A nanobody and its variants against a bacterial DUF3764 domain-containing protein

We start with a nanobody that rests its CDR2 and CDR3 loops against helices and strands of the target, a bacterial DUF3764 domain-containing protein. Every structure and binding effect here is computed rather than measured.

The target: MHCMSVTSVIKVKINVPFSQWAKDFDSELAAERHFEFGIKPLFRGVSTTDPSEIMIIHQHPEGAAGQFMGKYGEWIASHGVLLETAEVSEWSA

The starting nanobody: QVQLQESGGGLVQPGSSLRLSCAASGFTSKIKSYNWVRQAPGKGPEWVSHILRYWGYTNYATSVKGRFSISRDNPSKTLYLQMNSLRPEDSAVYYCAARARSVASRSLSAFDYRGQGTQVTVSS

Co-folded model of the target and the binder:
């Protein structure tokens, strides 16, 4: 069965400098864990007006983001991500 | 315009289990997280657990981790708290609370909606 691919747009607050969070996000370990769930990072950036707000855009199979967060959510939070502040939308083409 | 109504509290013995329910109604599409908060007599409110609207991500206070489990049934808009291995220190009024704002606070002022509470008493 062919799984639908979706694009997630995530805005969320961090409690560490963007450069520190981005180092973790760009790490080889993060790439391995994203790959485990078929998650392709398309964008990561920081707000030009709020240095604590980041945006992440991923492409992934439908349902993969929830599975990833179920396994690695505490690890993501350990990078300074304030998960309670997240705003997420999912898009299909 | 969100209404929350808790049920399932009661008097139980230590080591027992109890499942609390919270029925949500109204305009729930704006809710970012569903939470359980408890308050024992003479104490301040204590955040217990949440489930985020996104990803189904859950977290727990250290005092209950491993014993309590939060879940939500999307079709019925019902939030649950399964409480196992109950202790006398778990005795409190348990409130269902919801947050519509994107803030990282667990203070009562950060919750936009709260139910009336349900009493849990754990006594030998």
């Amino acid at each position: 069965m062919h799984c639908m691919s979706v694009t997630s747009v995530i805005k969320v607050k961090i409690n560490v400098p963007f450069s520190q969070w981005a180092k973790d996000f760009d790490s080889e370990l993060a790439a391995e864990r994203h790959f485990e769930f078929g998650i392709k990072p398309l964008f990561r950036g920081v707000s030009t007006t709020d240095p604590s707000e980041i945006m992440i855009i991923h492409q992934h199979p439908e349902g993969a983001a929830g599975q990833f967060m179920g396994k690695y959510g505490e690890w993501i939070a350990s990078h300074g991500v304030l998960l309670e502040t997240a705003e997420v939308s999912e898009w299909s083409a | 315009q969100v209404q929350l109504q808790e049920s399932g509290g009661g008097l139980v013995q230590p080591g027992s289990s109890l499942r609390l329910s919270c029925a949500a109604s109204g305009f729930t599409s704006k809710i970012k997280s569903y939470n359980w908060v408890r308050q024992a007599p003479g104490k301040g409110p204590e955040w217990v657990s949440h489930i985020l609207r996104y990803w189904g991500y859950t977290n727990y206070a250290t005092s209950v981790k491993g014993r309590f489990s939060i879940s939500r049934d999307n079709p019925s808009k019902t939030l649950y708290l399964q409480m196992n291995s109950l202790r006398p220190e778990d005795s409190a009024v348990y409130y269902c609370a919801a947050r519509a704002r994107s803030v990282a606070s667990r203070s009562l002022s950060a919750f936009d909606y709260r139910g009336q509470g349900t009493q849990v008493t754990v006594s030998s």

Numbering runs sequentially along each chain, without an antibody scheme. In CDR2, Trp55 lies on a largely nonpolar patch formed by target Ile10, Ala65, Gly66, Met69, Ala86 and Val88, with the nanobody's Tyr54 and Tyr57 alongside. His50 and Leu52 of the same loop join Arg99 and Arg106 of CDR3 around target Glu84. Framework Lys65 makes a salt bridge with target Glu74.

The first mutant carries S107T, at a CDR3 serine with no lasting target contact. The replacement is predicted to be neutral. Threonine makes no lasting contact either, so its extra methyl probably has little to act on. The starting design remains the running best.

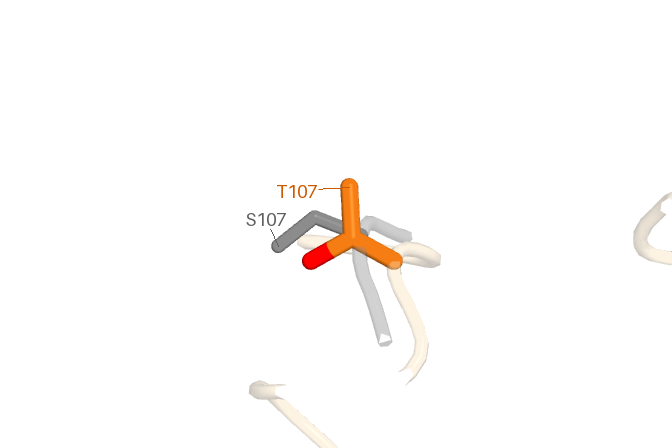
S107T, with the old side chain gray and the new one orange; target residues, blue in close-ups, are too distant to appear here. In every panel, a dashed line is a polar contact in that particular model; the text goes by what most predictions agree on, which may be fewer bonds.

Next come L52R, S102T and V103Y together. Leu52 lies against target Leu83 and Glu84. In CDR3, Ser102 touches target Thr85 and hydrogen-bonds to Glu87, while Val103 grazes the target. The combination is predicted to be strongly deleterious, and no reliable bound arrangement emerges. A long, charged arginine may fit poorly where leucine sat, but the three effects cannot be separated.

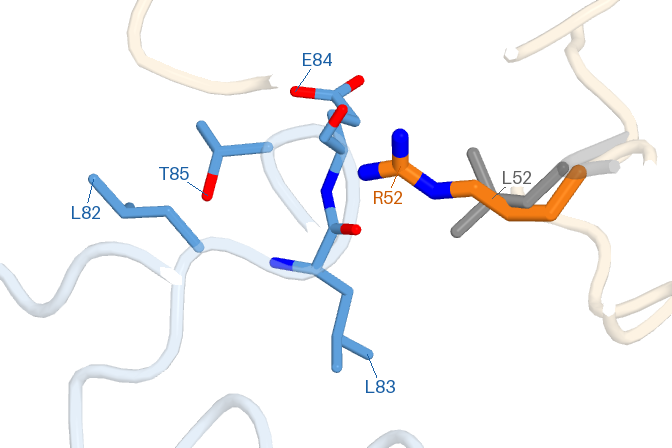
L52R, laid onto the earlier pose, near target Leu82, Leu83, Glu84 and Thr85.

A104G removes the methyl group of a CDR3 alanine that touches target Leu82. This is predicted to be strongly deleterious, leaving the nanobody without a convincing placement. That contact also vanished in the neutral S107T mutant, so glycine's extra backbone freedom may be the better explanation.

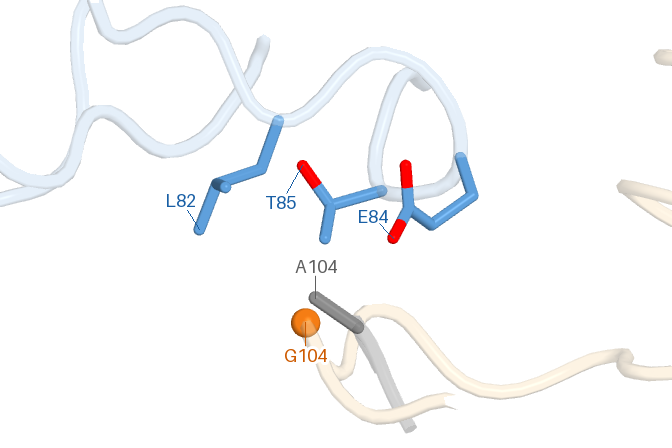
A104G beside target Leu82, Glu84 and Thr85.

Now take H50V, R99Y and S102D. His50 hydrogen-bonds to target Glu84, Arg99 to that residue's backbone, and Ser102 to target Glu87. The set is predicted to be highly deleterious, with no dependable complex to inspect. Plausibly, losing two partners of one glutamate while placing a negative charge beside another suits this acidic surface badly.

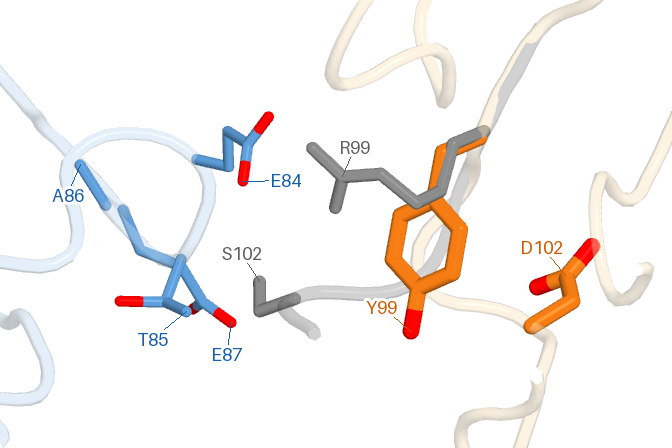
R99Y and S102D, laid onto the earlier pose, with target Glu84 through Glu87.

H50Y and W55V change both the histidine bonded to target Glu84 and the tryptophan covering the nonpolar patch. Together they are predicted to be strongly deleterious, and the binding position becomes uncertain. Valine probably cannot span the patch, and tyrosine may crowd the glutamate; either could be responsible.

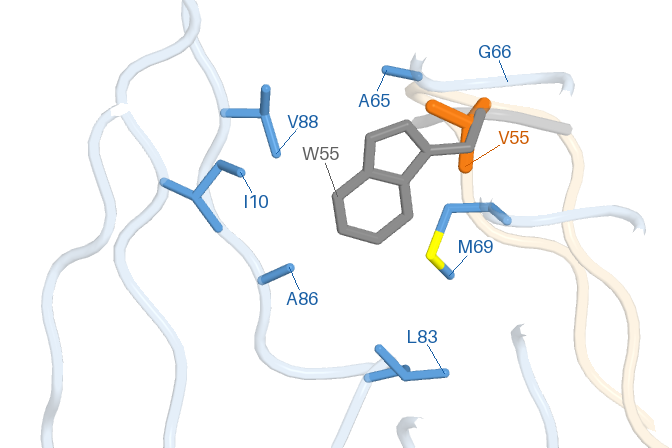
W55V among target Ile10, Ala65, Gly66, Met69, Leu83, Ala86 and Val88.

Y57T exchanges the tyrosine lying against target Gly73 and Leu83. This single replacement is predicted to be severely deleterious, and no clear docking remains. A helical glycine leaves room for a flat ring to approach, and threonine is probably too short to fill it.

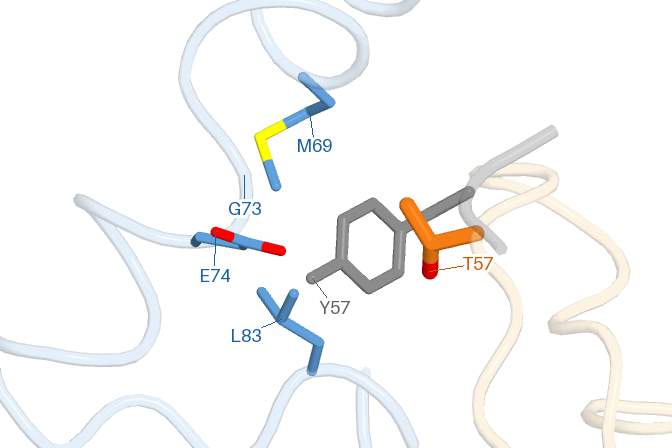
Y57T with target Met69, Gly73, Glu74 and Leu83.

Y57R puts a long, positive side chain at the same spot, by target Gly73 and Leu83. It too is predicted to be severely deleterious, again without a trustworthy complex. Since neither a short polar residue nor a long charged one substitutes, the aromatic ring appears to matter.

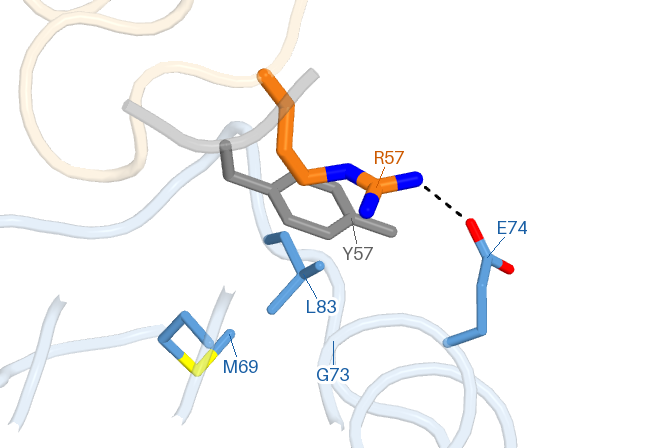
Y57R with target Met69, Gly73, Glu74 and Leu83.

R99S and R106G replace two arginines, one bonded to the backbone of target Glu84 and the other salt-bridged to its side chain. The pair is predicted to be strongly deleterious. The nanobody cannot be placed reliably, perhaps because it has lost both reach and positive charge around that glutamate.

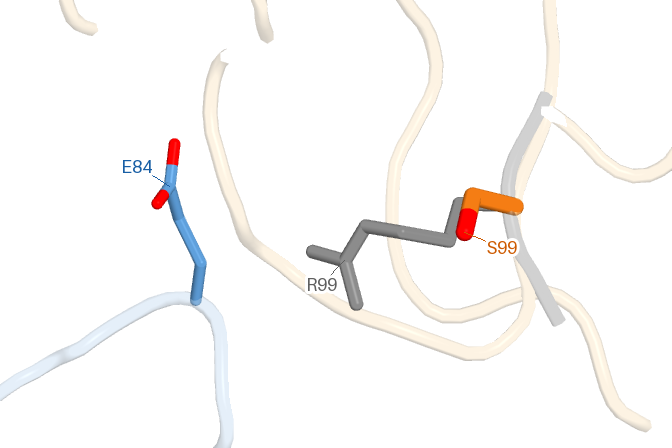
R99S, laid onto the earlier pose, beside target Glu84.

With R99K, the arginine bonded to the backbone of target Glu84 becomes lysine. This is predicted to be beneficial, and the mutant becomes the running best. Lys99 forms a salt bridge with that glutamate, suggesting that its compact charged tip meets the carboxylate more easily. Elsewhere, nanobody Lys32 gains a salt bridge and Tyr54 a hydrogen bond, both to target Glu87, and Trp55 reaches target Leu83.

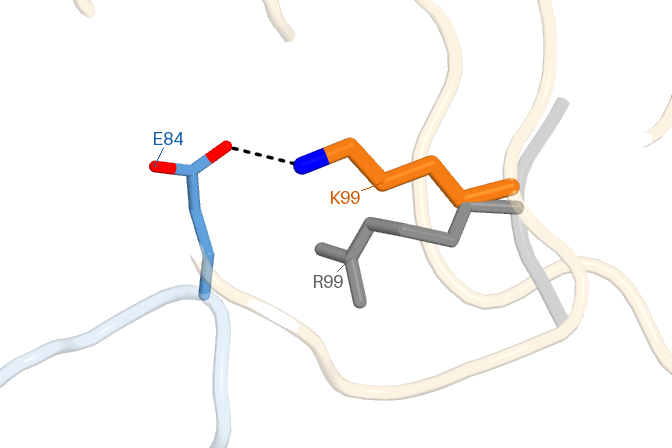
R99K beside target Glu84.

On that background come Y54P, S102G and V103S. Tyr54 lies along target Ala86 through Val88, Ser102 hydrogen-bonds to target Ala86 and Glu87, and Val103 now shares a backbone hydrogen bond with target Glu84. The trio is predicted to be highly deleterious, yielding no well-defined complex. Lost bonds or a looser CDR3 could contribute, though no single replacement can be blamed.

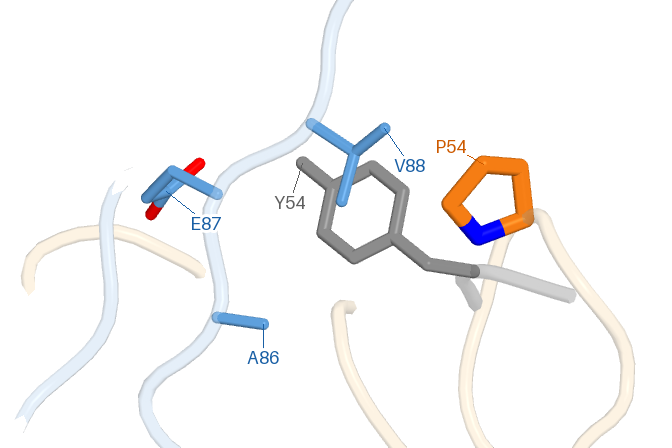
Y54P, laid onto the earlier pose, with target Ala86, Glu87 and Val88.

Another mutant combines H50Q, L52Y and S102T. The histidine and leucine both touch target Glu84, and the serine sits against target Thr85 and Glu87. These replacements are predicted to be strongly deleterious, and the bound geometry is unresolved. Added bulk may crowd the interface. Both mutants containing S102T also alter Leu52, so the threonine's own effect stays unknown.

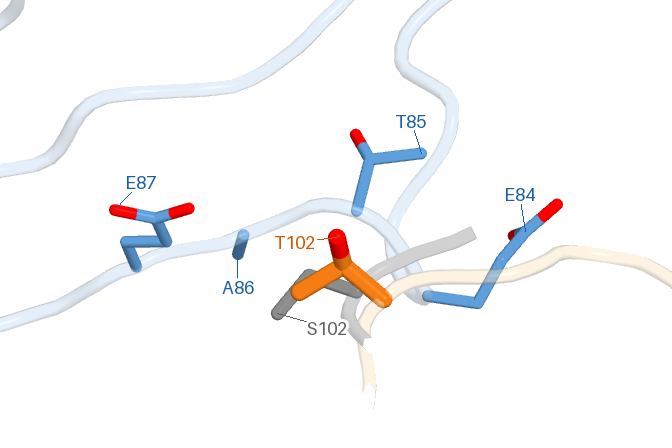
S102T with target Glu84 through Glu87.

Consider Y54W, N59H and S102K. Tyr54 and Ser102 each hydrogen-bond to target Glu87, while Asn59 of CDR2 only brushes target Glu74. The combination is predicted to be strongly deleterious. Yet Trp54 keeps the packing and bonds to the backbone of target Ala86, His59 remains peripheral, and Lys102 makes salt bridges with target Glu53 and Glu87 while touching Lys13. The nanobody's Val103 does lose its backbone bond to target Glu84, hinting at a displaced loop, but the contacts do not fully explain the result.

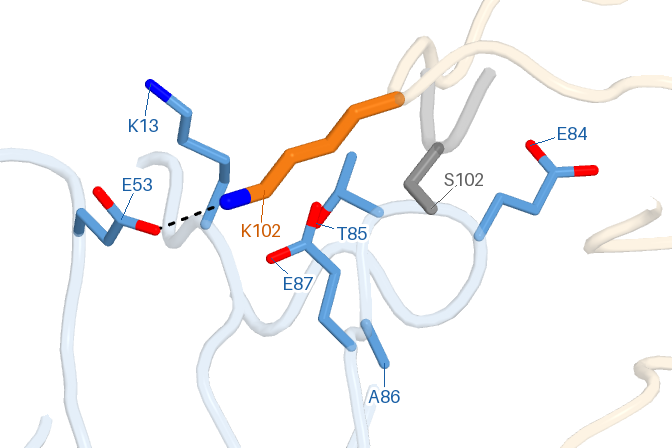
S102K with target Lys13, Glu53 and Glu84 through Glu87.

Y54R changes only the tyrosine lying along target Ala86, Glu87 and Val88. It is predicted to be highly deleterious. Of those three, arginine retains only Val88. Nanobody Tyr57 and Ala104 gain contacts, but Lys32 loses its bridge to target Glu87, His50 its bond to target Glu84, and Trp55 its contact with target Ile10. The replacement seems to disturb the wider interface.

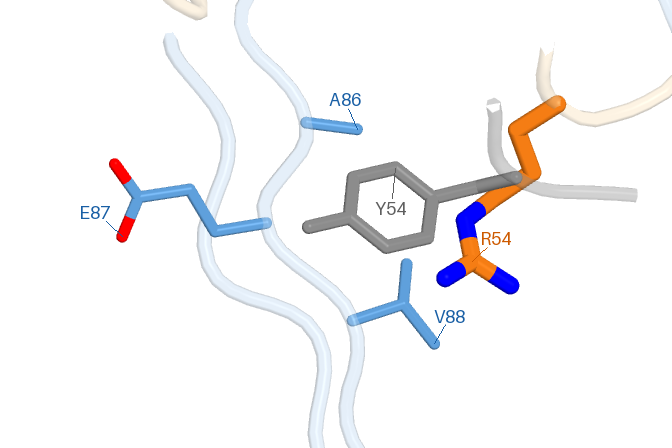
Y54R with target Ala86, Glu87 and Val88.

Y34S in CDR1 and S105D in CDR3 affect residues with no persistent target contact. The pair is predicted to be beneficial, and both join R99K in the running best. Neither new residue engages the target steadily, so contacts do not explain the gain; an effect on loop shape is one possibility.

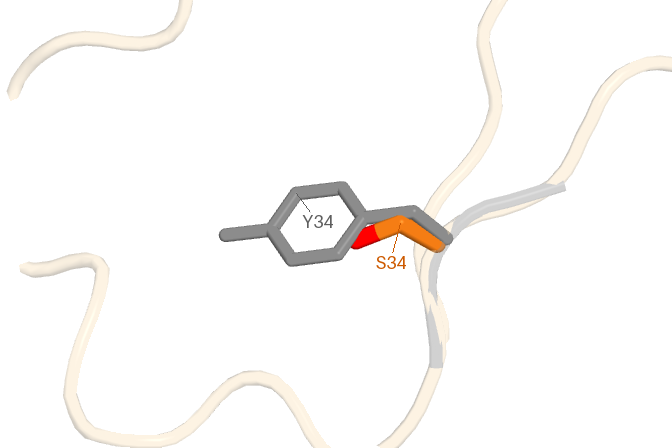
Y34S, with no target residue near enough to draw.

We then have R53K, Y54P and A100T. Arg53 in CDR2 and Ala100 in CDR3 lack stable target contacts, while Tyr54 still covers target Ala86 through Val88 and bonds to Glu87. This set is predicted to be beneficial, and all three enter the running best. Pro54 rests on target Ala86 and Val88, while Lys53 and Thr100 make no lasting contact. Nanobody Lys32 loses its salt bridge and Ser102 its hydrogen bonds, so polar links to target Glu87 appear dispensable here. Proline may stiffen CDR2 while keeping nonpolar contact. However, it also appeared in a deleterious combination, so the accompanying replacements likely matter.

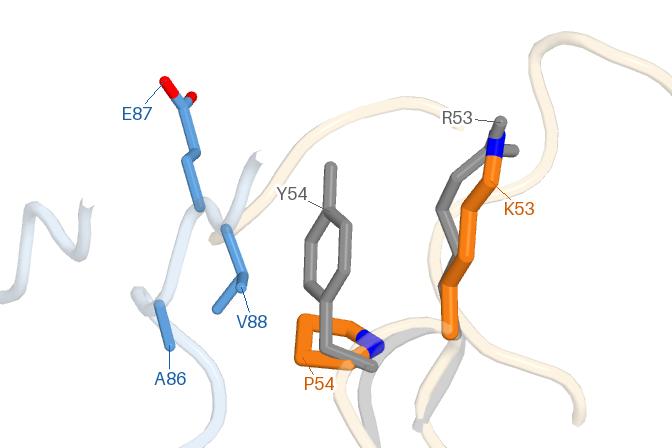
Y54P and R53K with target Ala86, Glu87 and Val88.

H50S, V103G and R106Y alter three partners of target Glu84, which supply a hydrogen bond, a backbone pairing and a salt bridge, respectively. The result is predicted to be strongly deleterious. Gly103 preserves the backbone bond, but Ser50 falls out of contact and Tyr106 merely leans on the glutamate. Nanobody Lys99 also loses its salt bridge, and Leu52 leaves target Leu83. Dismantling the network around the glutamate is the likely cost.

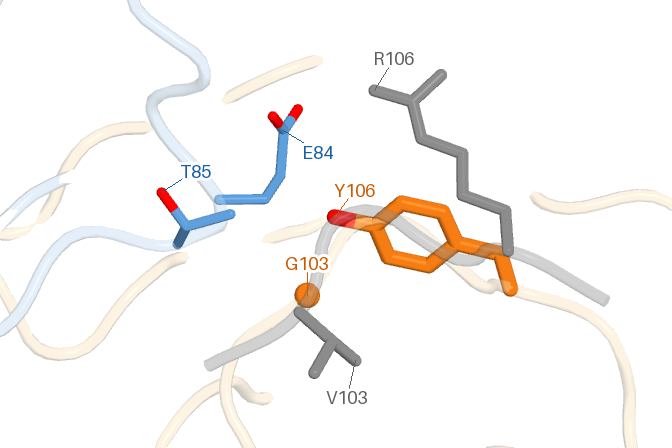
V103G and R106Y with target Glu84 and Thr85.

The best design overall carries Y34S, R53K, Y54P, R99K, A100T and S105D, and its predicted binding is far better than that of the start.

Its sequence: QVQLQESGGGLVQPGSSLRLSCAASGFTSKIKSSNWVRQAPGKGPEWVSHILKPWGYTNYATSVKGRFSISRDNPSKTLYLQMNSLRPEDSAVYYCAAKTRSVADRSLSAFDYRGQGTQVTVSS

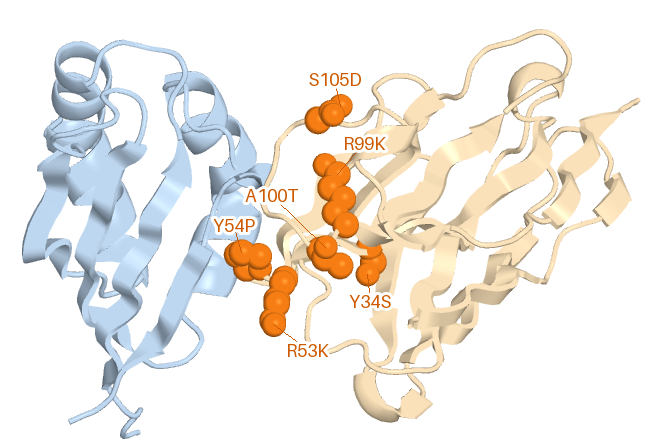
The final complex, with the target pale blue, the nanobody pale orange and side chains that differ from the start as orange spheres.

What does this target want from a binder? The predictions favor surrounding target Glu84 with positive charges and hydrogen bonds, supplied here by Lys99, Arg106, His50 and the backbone of Val103. They favor broad aromatic side chains in CDR2, with Trp55 over the nonpolar patch and Tyr57 against target Met69, Gly73 and Leu83. Beside these, the preferred design keeps a nonpolar Leu52, a residue at 54 that covers target Ala86 and Val88, a small serine at 102, and Lys65 paired with target Glu74.

The predictions disfavor glycine at binder position 104, arginine at 54, loss of the ring at 57, and combinations that strip target Glu84 of its partners. Positive charge seems to help only where it fits, so an extra salt bridge does not by itself promise better predicted binding.